The target is an acyl carrier protein from Lachnospiraceae.

Target sequence: MCNLEKYDEIFVDVFSIEEKNLNENIVRGAVKDWDSLGHVKLITTIEDVFNIMFDTEDILEFDSYDKGKEILKKYNITV

Starting antibody Fv, numbered sequentially along each chain: VH: DVQLQESGPGLVKPSQSLSLTCSVTGYSEDSSGRINWIRQFPGNKLEWMGYIFFNIFTDYNPSLKNRVSITRDTSKNQFFLKLNSVTAEDTARYYCTRGGLAFNYWGQGTLVTVSA VL: DIVMTQSQKFMSTSVGDRVSITCKASQNVRFYVAWYQQKPGQSPKLLIYSADDRYTGVPDRFTGSGSGTDFTLTINNMKSEDLADYFCQQSSSNVKTFGAGTKLELK

Every structure and every effect on binding here is computed, a model's prediction rather than a measurement.

## Candidate 1

We begin with L:phenylalanine 31 to aspartate and L:tyrosine 55 to phenylalanine. H: and L: mark the antibody's heavy and light chains; unprefixed residues are the target's. L:Phe31, in CDR-L1, packs against Met1, Lys6, Glu9 and Val49, while L:Tyr55 grazes Asn51.

Swap these in and predicted binding ends up far weaker than for our reference, the starting design. No reliable pose emerges. Aspartate probably suffers from losing the ring and bringing negative charge near Glu9.

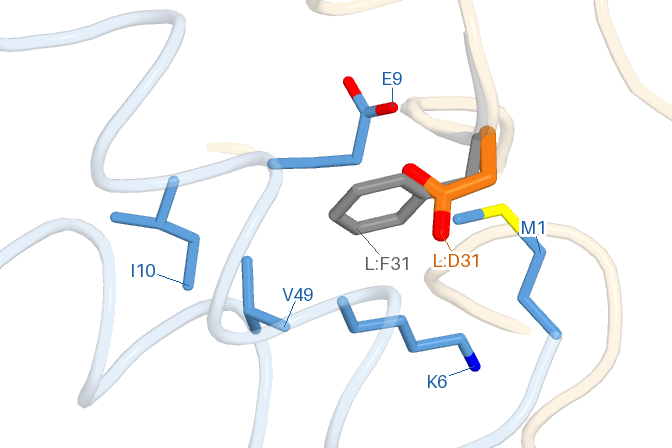
L:phenylalanine 31 to aspartate, overlaid on the earlier pose, with the old side chain gray, the new orange, and target residues including Lys6 and Glu9 blue. Dashes in these pictures mark polar contacts in a single prediction; the text follows the consensus of the predictions, so the two can differ.

## Candidate 2

Next come H:glycine 100 to phenylalanine, where CDR-H3 brushes Asp48, and L:phenylalanine 31 to proline, at that same packing ring.

With these replacements, the binder is predicted to grip far worse. The model cannot place it confidently. Added bulk may crowd Asp48, or proline may distort CDR-L1.

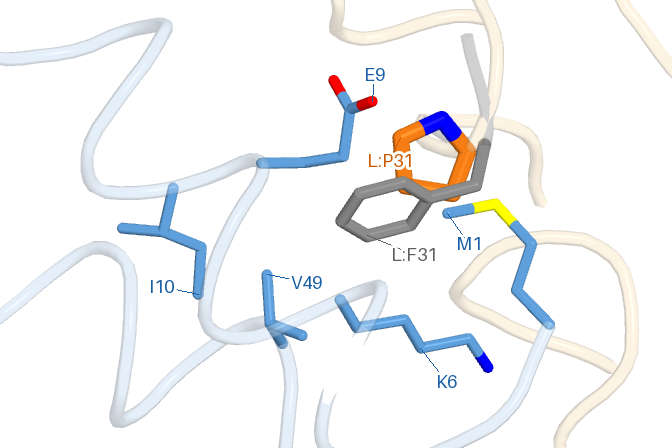
L:phenylalanine 31 to proline, overlaid on the earlier pose, near Met1, Lys6, Glu9 and Val49.

## Candidate 3

Now take H:glycine 100 to serine, again beside Asp48, and L:aspartate 53 to asparagine. This CDR-L2 aspartate forms a salt bridge with Lys6.

This variant, set against the reference, is a far weaker predicted binder, with no dependable pose. Asparagine keeps the shape but drops the charge, which Lys6 may need.

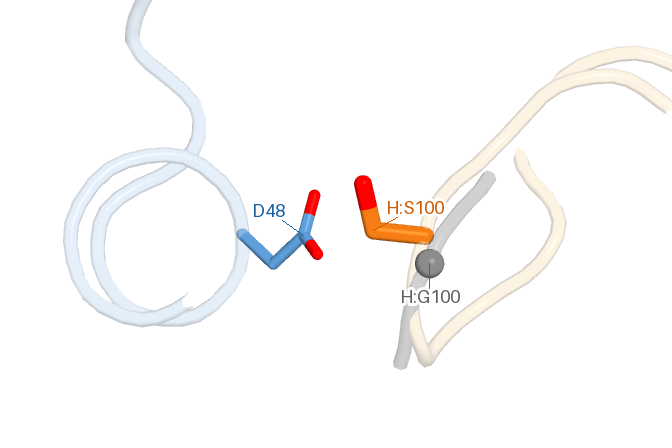
H:glycine 100 to serine, overlaid on the earlier pose, beside Asp48.

## Candidate 4

Here we have L:arginine 30 to asparagine and L:tyrosine 32 to histidine. The arginine bridges to Glu9 and Asp13; the tyrosine hydrogen-bonds to Asp13 and rests against it.

Make both swaps and modelled binding falls sharply. The pose is uncertain, plausibly because this acidic helical patch loses its positive partner and its tyrosine together.

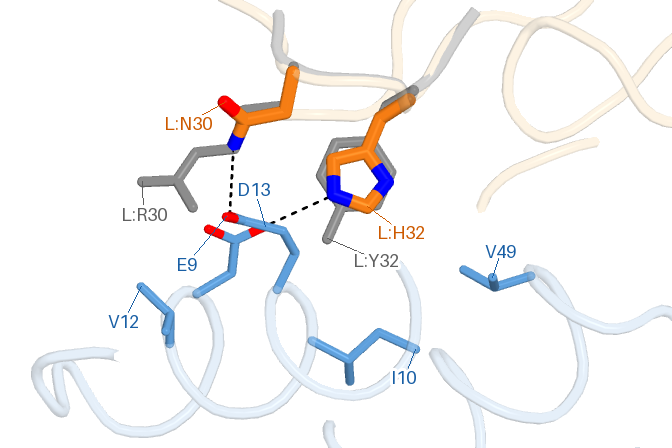
L:arginine 30 to asparagine and L:tyrosine 32 to histidine, near Glu9 and Asp13.

## Candidate 5

Consider L:phenylalanine 31 to tyrosine and L:aspartate 53 to phenylalanine. Both original residues touch Lys6, one by packing and one through charge.

With this pair, the expected grip is much worse, and no convincing pose appears. The missing charge could be responsible, as could a hydroxyl crowding the ring's site.

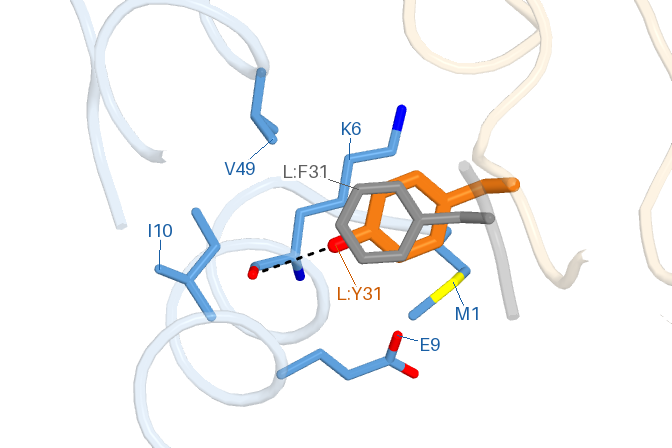
L:phenylalanine 31 to tyrosine, among Met1, Lys6, Glu9 and Val49.

## Candidate 6

We turn to H:serine 32 to glycine and L:aspartate 52 to glutamate. The serine, in CDR-H1, hydrogen-bonds to Glu47. The aspartate pairs with Lys6 and hydrogen-bonds to Met1's backbone.

The variant is a weaker predicted binder than the reference. Glycine makes no stable contact, glutamate only skims Met1, and L:Ser50 loses Lys6, although H:Arg34 gains packing on Thr44. Perhaps the Lys6 site needs the shorter acid's reach.

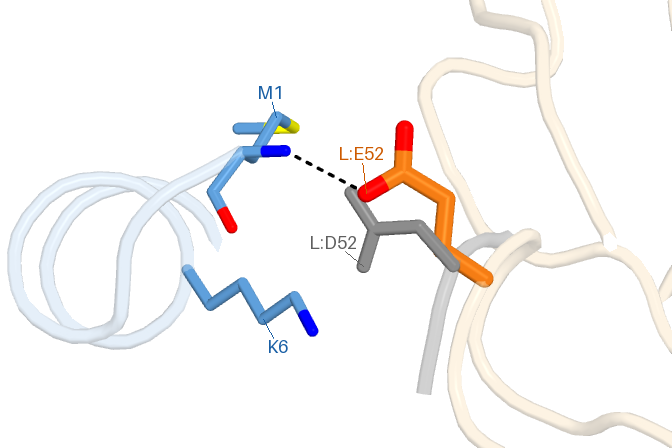
L:aspartate 52 to glutamate, beside Met1 and Lys6.

## Candidate 7

Both replacements now lie in CDR-H3: H:glycine 100 to serine and H:leucine 101 to glutamine. The glycine grazes Asp48, and the leucine packs against it.

Swap them in and we get a weaker predicted binder. Yet both hydrogen-bond to Asp48, serine also to Thr44's backbone and glutamine to Thr45, while L:Ser50 loses its hydrogen bond to Lys6. The new bonds may not repay the cost of stripping water from polar groups.

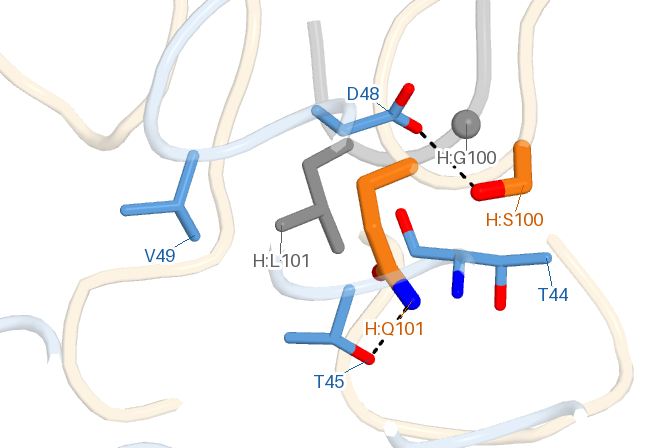
H:glycine 100 to serine and H:leucine 101 to glutamine, near Thr44, Thr45 and Asp48.

## Candidate 8

Next are H:serine 32 to threonine, at the Glu47 hydrogen bond, and L:arginine 30 to lysine, at the salt bridges to Glu9 and Asp13.

With these, the binder is predicted to grip better, and it becomes the reference. Threonine has no lasting contact, while lysine keeps the bridges and adds packing against Glu9. That snugger fit may explain the gain, though neither replacement is tested alone.

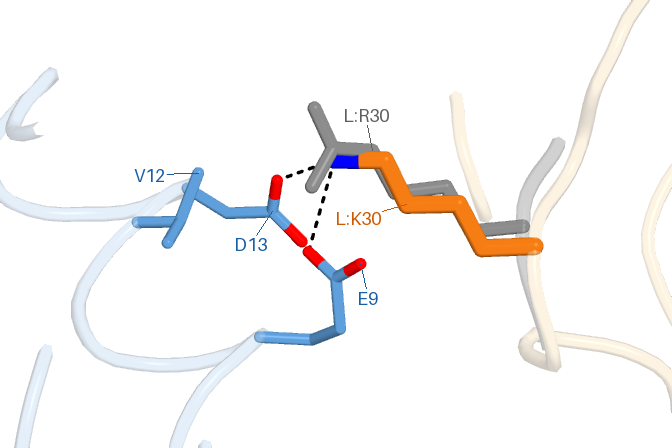
L:arginine 30 to lysine, facing Glu9 and Asp13.

## Candidate 9

Now we try H:phenylalanine 53 to glutamate and H:leucine 101 to valine. The CDR-H2 ring lies against Val40 and Thr44, the leucine against Asp48.

Against the new reference, this variant is a weaker predicted binder. Valine still packs on Asp48 and adds a backbone hydrogen bond, but glutamate scarcely reaches Thr44. A charge probably substitutes poorly for a ring over nonpolar Val40.

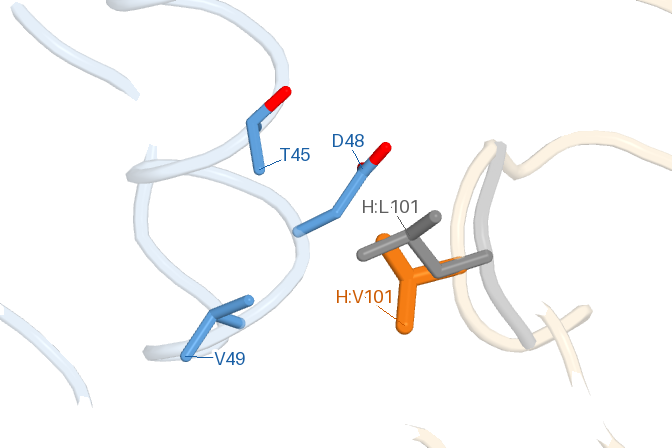
H:leucine 101 to valine, near Thr45, Asp48 and Val49.

## Candidate 10

Take L:phenylalanine 31 to glutamine and L:serine 50 to leucine. Both originals touch Lys6 and Val49, the ring through packing and the serine mainly through hydrogen bonds involving backbone atoms.

Put these in and predicted binding is far weaker. The pose shifts: glutamine hydrogen-bonds to Glu9, leucine packs on Val49, and L:Lys30 loses Glu9. Fresh heavy-chain packing on Val40 and Ile59 apparently cannot offset the disruption around Lys6.

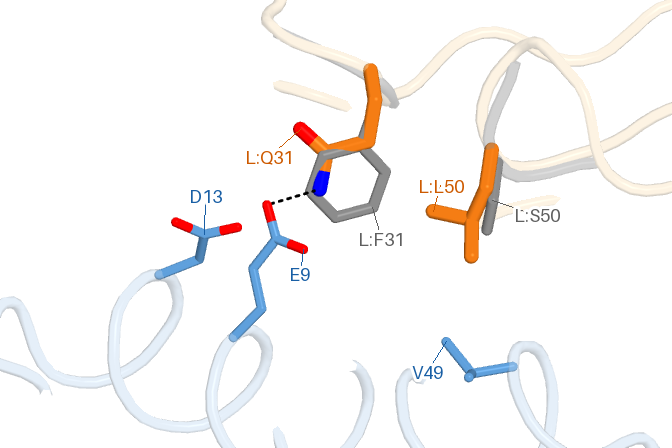
L:phenylalanine 31 to glutamine and L:serine 50 to leucine near Glu9 and Val49, with the old binder overlaid on the new pose.

## Candidate 11

Here come H:phenylalanine 53 to isoleucine, over Val40 and Thr44, and H:leucine 101 to serine, against Asp48.

With both, the modelled grip is worse. Isoleucine keeps only Val40, serine still contacts Asp48, and H:Arg34 gains Thr44 and Glu47. But L:Ser50 loses Lys6 and L:Asp52 loses Met1, suggesting that smaller heavy-chain residues unsettle the light chain's fit.

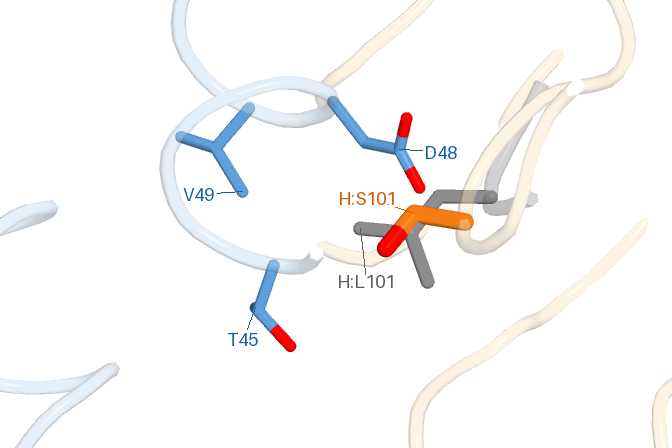
H:leucine 101 to serine, near Thr45, Asp48 and Val49.

## Candidate 12

We move to H:aspartate 30 to tyrosine, where CDR-H1 grazes Met53, and H:leucine 101 to alanine, again at Asp48.

This variant is a far weaker predicted binder than the reference. Tyrosine merely brushes the target's Phe54 and Thr56. Alanine keeps Asp48, but the same light-chain contacts disappear. Leucine's bulk may help seat the binder, though the contacts don't explain so large a drop.

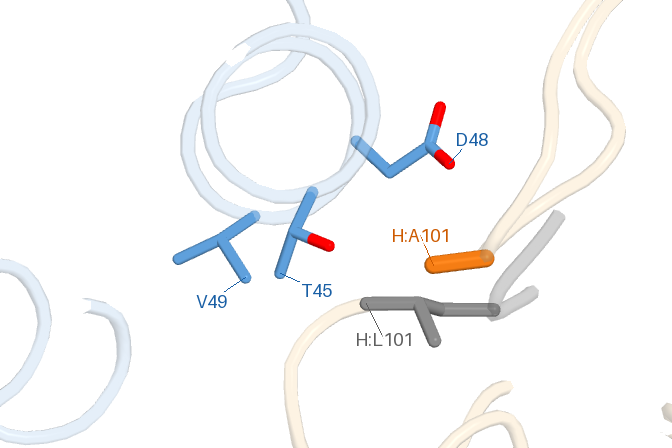
H:leucine 101 to alanine, near Thr45, Asp48 and Val49.

## Candidate 13

Consider H:arginine 34 to leucine and L:phenylalanine 31 to tyrosine. The CDR-H1 arginine touches Thr44 lightly; the ring nestles among Met1, Lys6, Glu9 and Val49.

Swap these in and expected binding weakens greatly, leaving no trustworthy pose. The added hydroxyl is again a suspect, but losing positive charge near an acidic target could also matter.

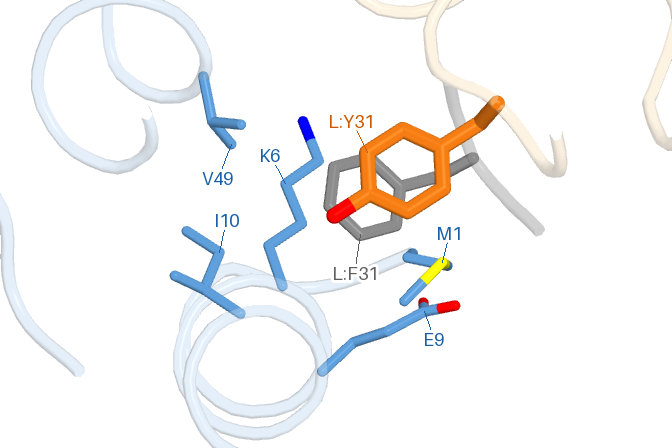
L:phenylalanine 31 to tyrosine, with Met1, Lys6, Glu9 and Val49.

## Candidate 14

In CDR-H2 we make H:phenylalanine 54 to tyrosine and H:phenylalanine 57 to tyrosine. The first ring has no consistent contact; the second packs against Leu37.

With these tyrosines, the binder is predicted to grip better, and it takes over as reference. H:Tyr54 packs on Thr44 and H:Tyr57 on Lys41, while H:Ile56 covers Leu37 and H:Arg34 hydrogen-bonds to Thr44's backbone. Hydroxyl-bearing rings plausibly suit this partly polar helical face.

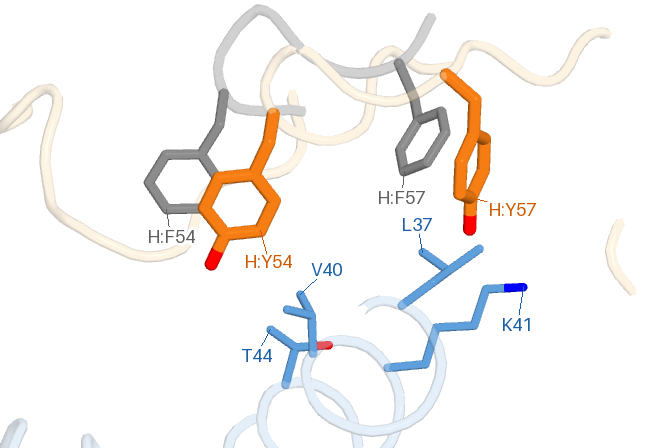
H:phenylalanine 54 and H:phenylalanine 57, each to tyrosine, near Leu37, Lys41 and Thr44.

## Candidate 15

Now come L:phenylalanine 31 to tyrosine and L:tyrosine 49 to aspartate. Both rings pack on Val49, and the framework tyrosine also covers Phe50 and Asn51.

Set against the reference, this variant is a much weaker predicted binder, without a settled pose. Aspartate likely suits that largely hydrophobic patch poorly, and L:Tyr31 may contribute.

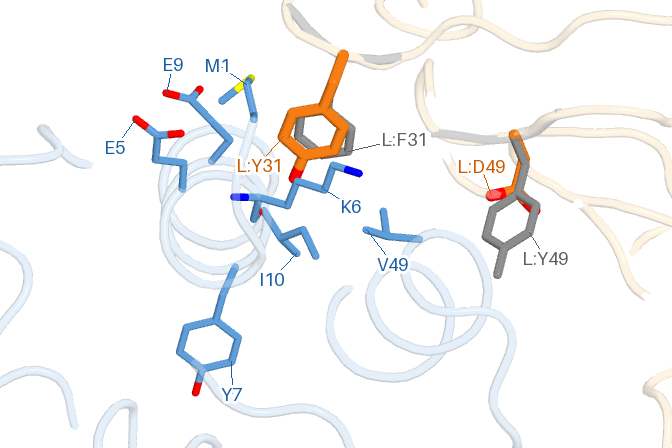
L:phenylalanine 31 to tyrosine and L:tyrosine 49 to aspartate, overlaid on the earlier pose, near Lys6, Glu9 and Val49.

## Candidate 16

We try H:threonine 32 to serine, restoring the original at a position without steady contact, and L:tyrosine 32 to arginine, replacing the ring that hydrogen-bonds to Asp13.

Swap these in and predicted binding is far weaker, with no reliable pose. Since the starting design accommodates that serine, arginine is the likelier cause: opposite charge alone may not replace the ring's fit.

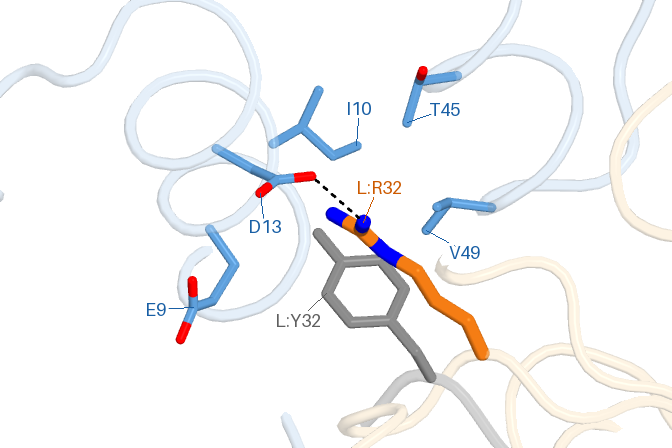
L:tyrosine 32 to arginine, near Glu9, Ile10 and Asp13.

## What this target wants

The best design is candidate 14, carrying H:Thr32, H:Tyr54, H:Tyr57 and L:Lys30. It has a confidently modelled interface and is predicted to bind far better than the start.

Final sequence: VH: DVQLQESGPGLVKPSQSLSLTCSVTGYSEDSTGRINWIRQFPGNKLEWMGYIFYNIYTDYNPSLKNRVSITRDTSKNQFFLKLNSVTAEDTARYYCTRGGLAFNYWGQGTLVTVSA VL: DIVMTQSQKFMSTSVGDRVSITCKASQNVKFYVAWYQQKPGQSPKLLIYSADDRYTGVPDRFTGSGSGTDFTLTINNMKSEDLADYFCQQSSSNVKTFGAGTKLELK

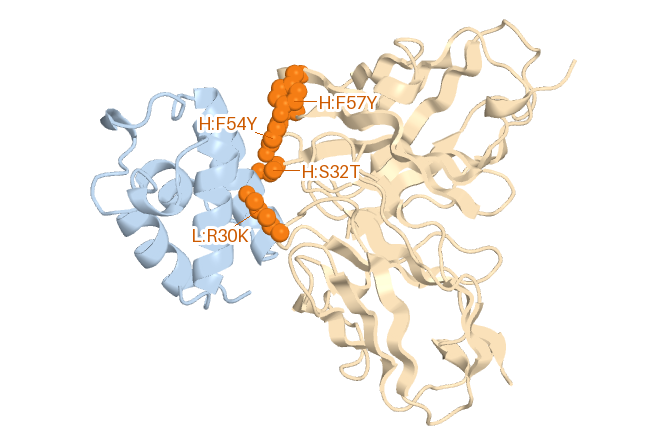
The final complex, target pale blue and binder pale orange, with side chains that differ from the start as orange spheres.

Replacements always come in pairs here, so individual preferences are inferences. On the light chain, the predictions favor positive L:Lys30 and aromatic L:Tyr32 facing Glu9 and Asp13, and small L:Ser50 with the short acids L:Asp52 and L:Asp53 around Lys6. They favor rings over Val49, from L:Tyr49 and L:Phe31; every candidate altering the latter fares far worse, even with tyrosine.

On the heavy chain, they favor H:Phe53 on Val40, tyrosines at H:54 and H:57 against Thr44 and Lys41, and H:Ile56 on Leu37. Asp48 is met by H:Leu101's bulk and a salt bridge from H:Arg34.

The predictions argue against removing those charges, shrinking the packing residues, or trading nonpolar contact for extra hydrogen bonds. What they favor is conservative change that extends packing while preserving the light chain's hold.